# Editing a minibinder against a TerB family protein

The target is a TerB family tellurite resistance protein from Aliikangiella.

Target sequence: MIRKIKLFFESYMVTEEPSEEERQRSLNMAVAAIFIEMVGIDNKIDVSEESKLKSLLKQQLKISEIELNQLVSLAQQELKESVDYYQFTSLINQNFDMPEKIQVIENLWKIAYADGKVDSYEEHYLRKICDLLFVPHSEFIKAKLRVVKE

Starting binder sequence: SNLKEMAEKAINMPEKEAKKTLLRVYNRILREGKVDKDVIEAFMRAVEAQGKKSADVEWYITLLELILMVLEFTPGFEEEIKRAKEIIKILENN

The predicted pose of the binder on its target:
Amino acid sequence: MIRKIKLFFESYMVTEEPSEEERQRSLNMAVAAIFIEMVGIDNKIDVSEESKLKSLLKQQLKISEIELNQLVSLAQQELKESVDYYQFTSLINQNFDMPEKIQVIENLWKIAYADGKVDSYEEHYLRKICDLLFVPHSEFIKAKLRVVKE
Amino acid sequence: SNLKEMAEKAINMPEKEAKKTLLRVYNRILREGKVDKDVIEAFMRAVEAQGKKSADVEWYITLLELILMVLEFTPGFEEEIKRAKEIIKILENN
């Protein structure tokens, strides 16, 4: 599991700018893990939530469908390895500016509202991620309102 | 075409260069979003050839597992999936 993720990152280094591109792949994994944790936490993945997750990840990360599918599979495996997802928010903090973090929060709201409602567990998770990313509460609420008005 | 030729050349490269070339082929499959049977067949042949003579066989098994994940999302690659699993088995017993 860890070896597959490591090799996935090494492939990027060989064909691109090594340290910058490896960091981008680590960020891609962290973002994917944060999205997947919210969707899969009740063990019942709604087709609309999964479709929305994949669409938003592809837009956020600007990757091909093949790379997206691989990333999602690898992130799911990473989450099963009992890895603390707090490491993912740390990577996002080191590499994203505030507008990028706000976009992550907004995309999480979009996923949560994919079936038209948000349960209390999803809202608690979103608030936790918001706190760990140091996104101001006002921006957390503004992002929710943008998604609800859609 | 170009990716097929790159993969075929890796068969006879020194191991360090072969690993870089195989990773380059793998990464281009991901970035281009395109899976060609000729490329995959050449890729798997090169991974098998290098893996059989390598002290680091787990590296090649791991790369096959990554490409297997790609193939499992791709309709029409059932024979290639079967072959990838066979090669993993061969390398595990090596």

All structures and binding effects here are model predictions, and experiments might show otherwise.

## Design 1: L66→K

With L66→K, predicted affinity decreases sharply. The leucine, on binder helix 4, lies against target K4, L7 and L74, and its backbone hydrogen-bonds to target Q70. Lysine leaves no reliable binding pose, probably because it brings a positive charge into a greasy patch beside another lysine.

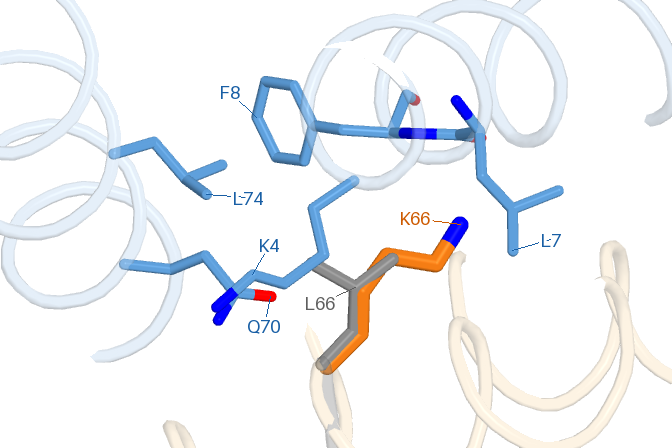
L66→K overlaid on the baseline pose, with the old side chain gray, the new one orange and target K4, L7 and L74 blue. In every panel, a dashed line is a polar contact in that particular model; the text goes by what most predictions agree on, which may be fewer bonds.

## Design 2: K20→F + L30→E

K20→F + L30→E is predicted to be very harmful. On binder helix 2, K20 touches target V14, while L30 nestles against target F8, I66 and E67. The variant cannot be placed with confidence. Glutamate plausibly suits neither those hydrophobic neighbours nor the acidic one, although either edit could be responsible.

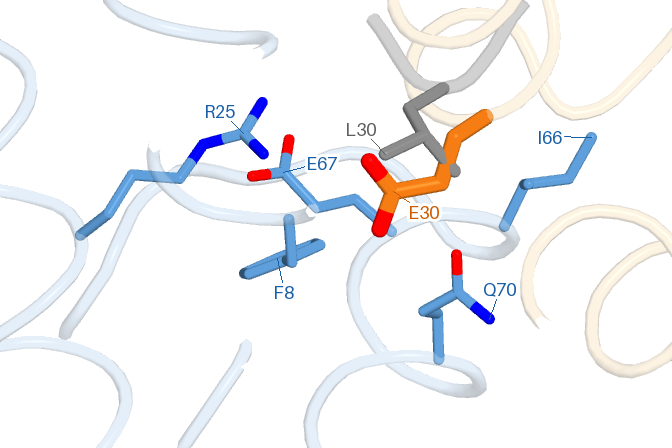
L30→E overlaid on the baseline pose near target F8, I66 and E67.

## Design 3: T62→R

T62→R lowers predicted affinity. The threonine on binder helix 4 fits against target R3, K4 and L7, whereas arginine finds no lasting partner, perhaps being too long and too positive for this spot. The binder shifts: its M69 gains target Q70, but its K20 loses target V14 and its L23 loses target L7 and E10.

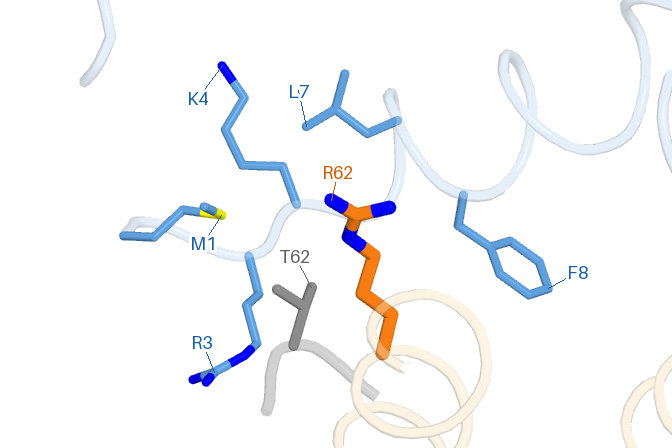
T62→R beside target R3, K4 and L7.

## Design 4: Y26→E + N27→P

The helix 2 pair Y26→E + N27→P is predicted to be deleterious. The tyrosine rests on target F8 and S11 and hydrogen-bonds to Q70; glutamate offers only a hydrogen bond to S11. Proline keeps the asparagine's contact with target S11 but loses Y12, and binder L30 lets go of target S64 and E67. Losing the ring and straining the helix may both contribute.

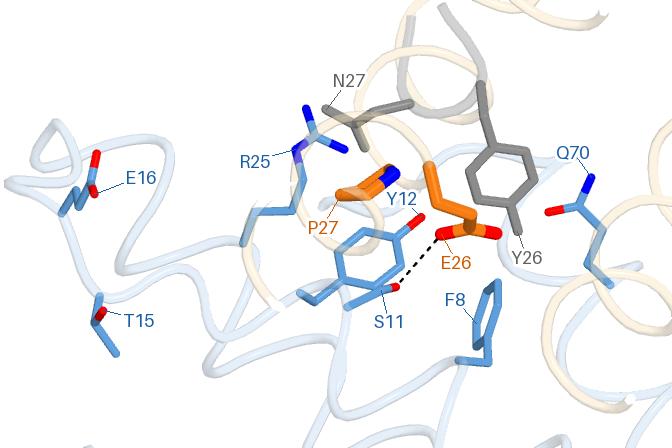
Y26→E + N27→P with target F8, S11, Y12 and Q70.

## Design 5: Y26→D

Predicted affinity decreases with Y26→D. No dependable pose emerges once a short, charged aspartate replaces the ring that covered target F8 and S11. Since this edit comes alone, it suggests that binder position 26 needs bulk or a nonpolar face.

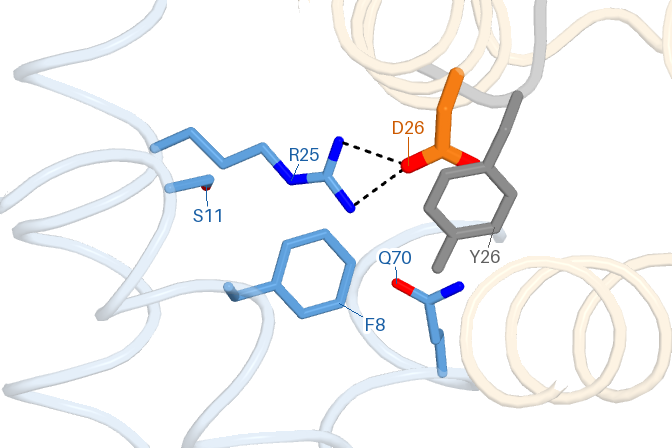
Y26→D near target F8, S11 and Q70.

## Design 6: Y26→N + T62→Y

Y26→N + T62→Y is predicted to be strongly deleterious. The binder loses a ring beside target F8 and acquires one where threonine met target R3, K4 and L7. Its placement becomes uncertain, and I cannot separate lost packing at the first site from possible crowding at the second.

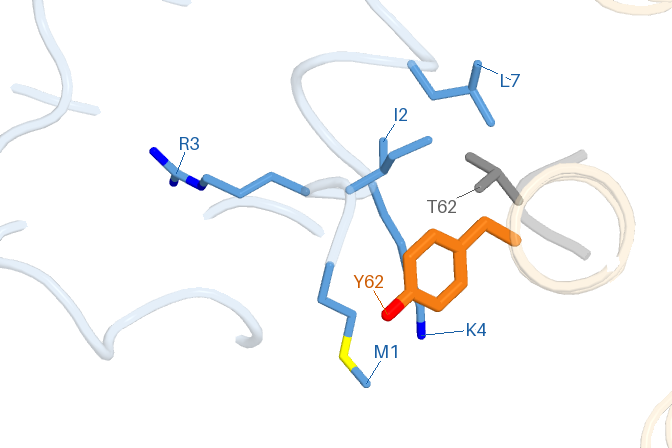
T62→Y alongside target R3, K4 and L7.

## Design 7: T62→W

T62→W brings a large decrease in predicted affinity. Threonine's fit against target R3, K4 and L7 gives way to an unresolved binding mode. Tryptophan is uncharged, so size is the simplest explanation that also covers arginine at this position.

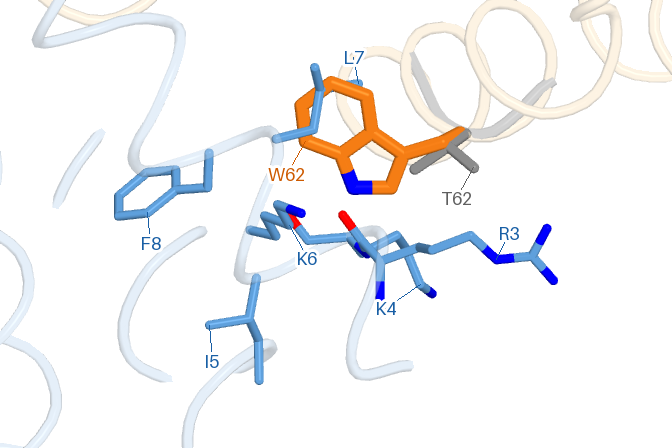
T62→W superimposed on the baseline pose by target R3, K4, L7 and F8.

## Design 8: I29→A + R31→N

For I29→A + R31→N, predicted affinity falls steeply. Both helix 2 residues are peripheral: I29 grazes target I66, and R31 only brushes target Y12 and S64. Yet the variant has no convincing pose, which these light contacts do not explain.

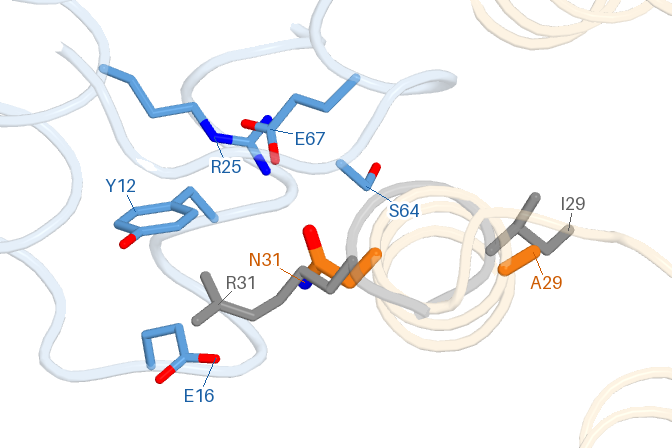
I29→A + R31→N on the baseline pose, with target Y12, R25 and S64.

## Design 9: Y26→F + E32→A

Y26→F + E32→A is predicted to be beneficial, and both edits enter the baseline. Phenylalanine keeps the packing on target F8 and S11 without the hydrogen bond to Q70, suggesting that the ring matters more than the hydroxyl. Binder position 32, also on helix 2, has no persistent target contact before or after.

Elsewhere, binder R24 gains a salt bridge to target E16, binder E58 loses one to target R3, and binder R31 approaches the like-charged target R25. Neither edit can take the credit alone.

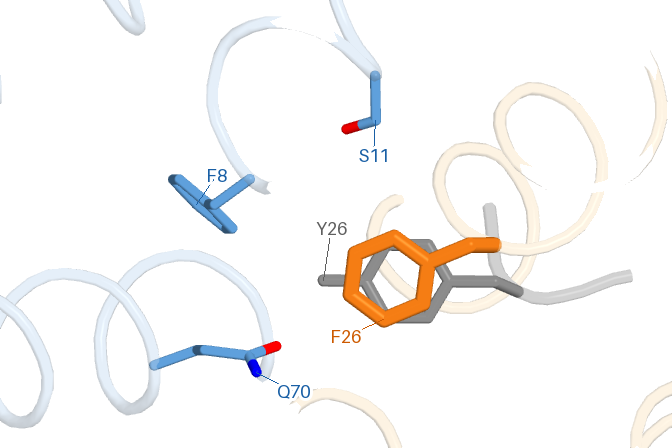
Y26→F with target F8, S11 and Q70.

## Design 10: L23→M

L23→M is predicted to be neutral, so the baseline keeps leucine. From binder helix 2, both side chains reach target L7, E10, S11 and V14, as one might expect of similarly sized hydrophobic residues. Binder R24 loses its salt bridge to target E16 at no evident net cost.

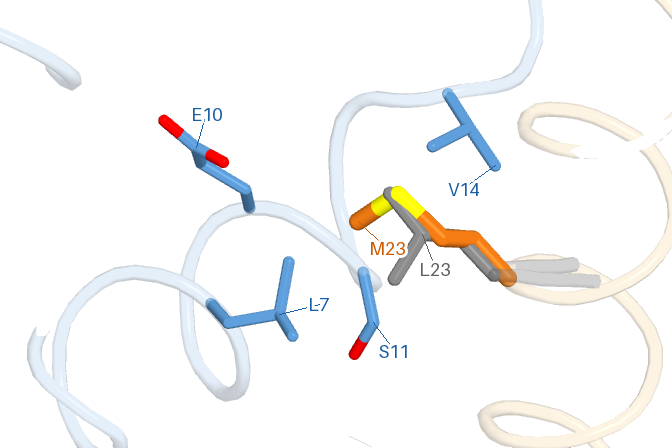
L23→M among target L7, E10, S11 and V14.

## Design 11: F26→Y + E65→A

With F26→Y + E65→A, predicted affinity decreases greatly. Tyrosine recovers the hydrogen bond to target Q70 but leaves F8 and S11. On binder helix 4, E65 only skimmed target K4, and alanine now meets target M1. The pose moves, taking binder L23 off target L7, E10 and S11. Tyrosine packed well in the starting design, so I suspect E65→A contributes, though it is not tested alone.

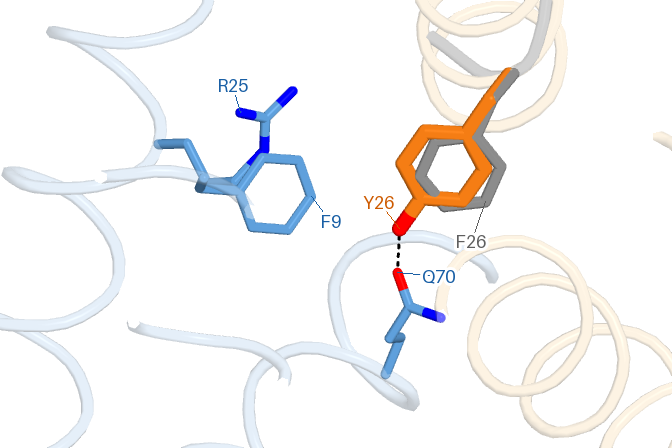
F26→Y near target F9, R25 and Q70, with the old binder laid onto the new pose.

## Design 12: K20→E + L23→I

K20→E + L23→I is predicted to be severely harmful. In the baseline, K20 grazes target V14 and L23 spans target L7, E10, S11 and V14; the variant has no trustworthy pose. Glutamate might repel target E16, and β-branched isoleucine might fit poorly where leucine and methionine both sit comfortably.

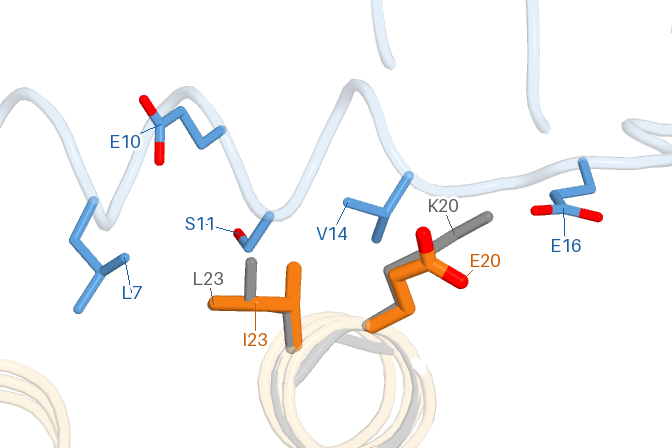
K20→E + L23→I overlaid on the baseline pose by target L7, V14 and E16.

## Design 13: R24→F

R24→F cuts predicted affinity substantially. This helix 2 arginine lies against target V14 and E16, hydrogen-bonding to the backbone of the first and forming a salt bridge with the second. Phenylalanine can make neither polar interaction, and the binder's position becomes uncertain. Design 10 tolerates losing the salt bridge, so the ring itself may suit this polar edge poorly.

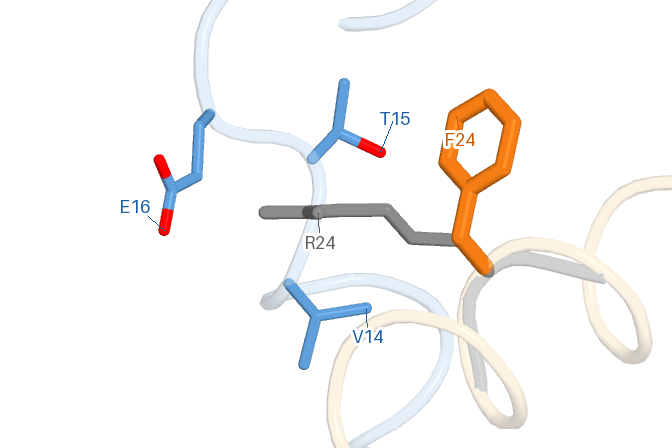
R24→F on the baseline pose beside target V14, T15 and E16.

## Design 14: L23→F + R24→L

The combination L23→F + R24→L is predicted to be highly deleterious. No clear pose remains to inspect. Phenylalanine may overfill leucine's place between target L7 and V14, while leucine at binder position 24 cannot reproduce arginine's polar contacts with target V14 and E16.

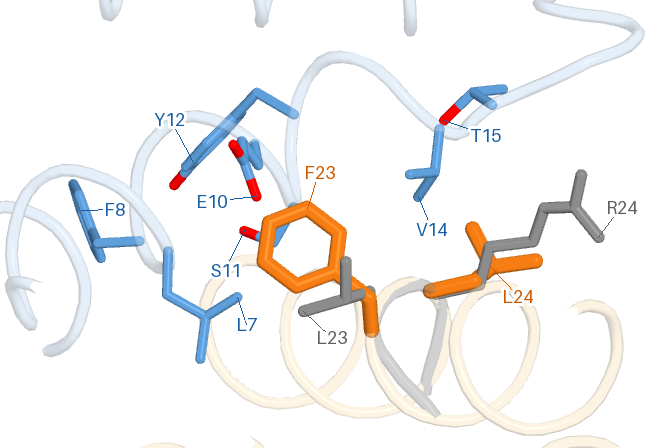
L23→F + R24→L superimposed on the baseline pose with target L7, S11 and V14.

## Design 15: K20→Y

After K20→Y, predicted affinity drops markedly. The baseline lysine has only a glancing contact with target V14, yet the tyrosine variant cannot be reliably placed. A positive charge near target E16 may matter, but the contacts alone do not account for so large an effect.

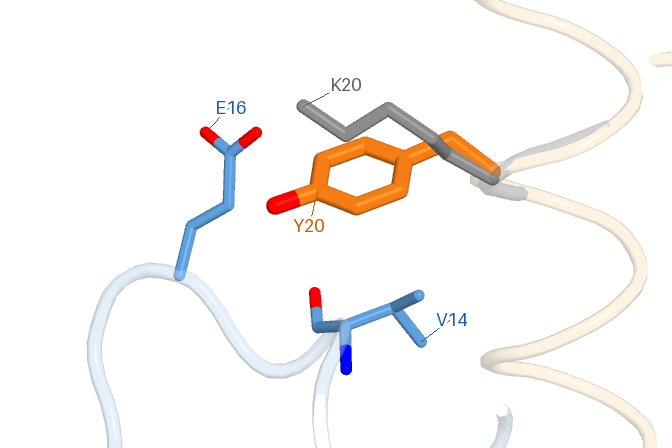
K20→Y on the baseline pose near target V14 and E16.

## Design 16: R28→Y + L66→F

R28→Y + L66→F is predicted to be very harmful. Binder R28, on helix 2, has no regular partner, whereas binder L66 sits among target K4, L7, F8 and L74. The variant's pose is doubtful. A rigid ring may be too broad for the leucine's site, although losing the arginine's charge could also matter.

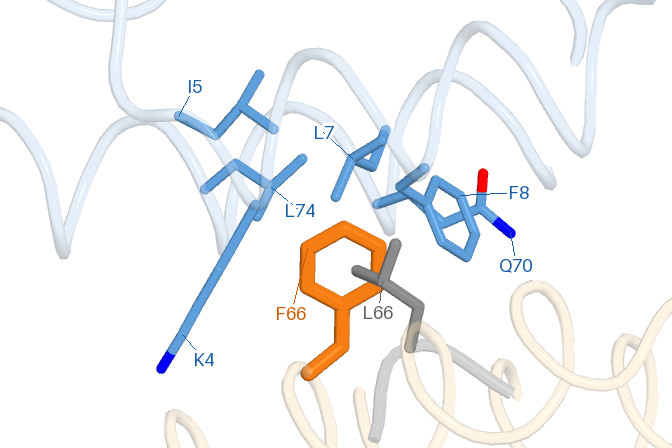
L66→F among target K4, L7, F8 and L74.

## Design 17: T62→K + L66→V

T62→K + L66→V produces a large fall in predicted affinity. Both original residues press against target K4 and L7, and the variant finds no well-defined pose. Lysine puts a long, positive side chain near target K4, and valine may be too short to reach target F8 and L74; either could explain the result.

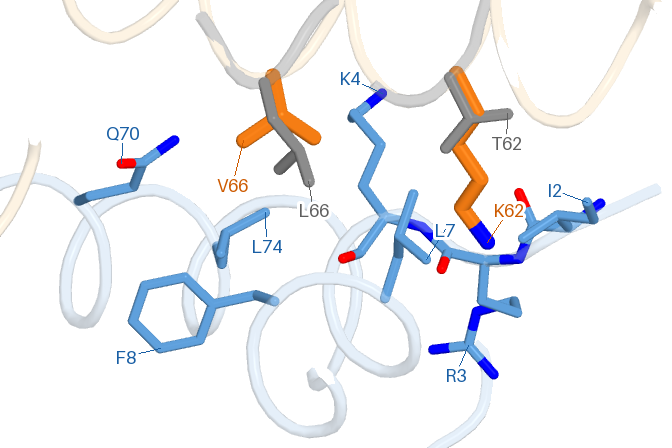
T62→K + L66→V overlaid on the baseline pose with target K4, L7, F8 and L74.

## Design 18: F73→Q

With F73→Q, predicted affinity increases, and the edit joins the baseline. The phenylalanine on binder helix 4 hardly reaches target S73. Glutamine settles against target I66 and N69 and hydrogen-bonds to N69, so a flexible amide seems to suit this partly polar rim better. The gain comes even though binder R24 loses its hydrogen bond to target V14 and its contacts with target E16.

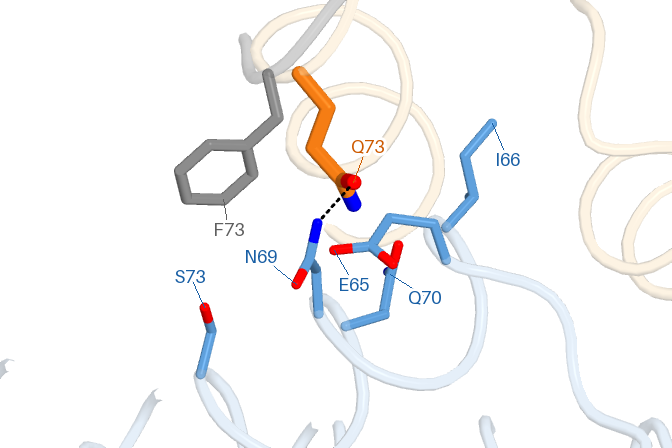
F73→Q beside target I66, N69 and S73.

## What the target wants from a binder

Design 18 is the best overall. It carries Y26→F + E32→A + F73→Q, and its predicted affinity is far above that of the starting design.

Final binder sequence: SNLKEMAEKAINMPEKEAKKTLLRVFNRILRAGKVDKDVIEAFMRAVEAQGKKSADVEWYITLLELILMVLEQTPGFEEEIKRAKEIIKILENN

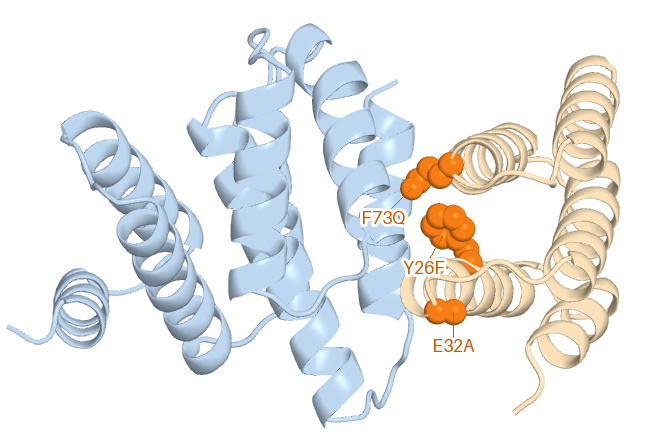
The final complex, with the target pale blue, the binder pale orange and side chains that differ from the start as orange spheres.

The predictions favor a closely fitted hydrophobic face built from binder helices 2 and 4. In the confidently modelled final interface, binder L23, F26 and L30 cover the target helix from L7 to V14. Binder W59, T62, L63 and L66 gather around target L7, while binder M69 and V70 reach target L74 and I66, respectively. The preferred binder side chains are leucine or methionine at 23, an aromatic ring at 26, compact threonine at 62 and leucine at 66.

Around this core, the predictions favor polar binder residues: lysine at 20, which ends up salt-bridged to target E16, arginine at 24 beside target V14, and glutamine at 73 to hydrogen-bond with target N69. They argue against acids at binder position 26, long or bulky residues at 62, lysine at 66 and aromatic rings at 20 or 24. They also suggest caution at lightly contacting binder positions such as 29, 31 and 65, since paired edits involving them are predicted to be very harmful.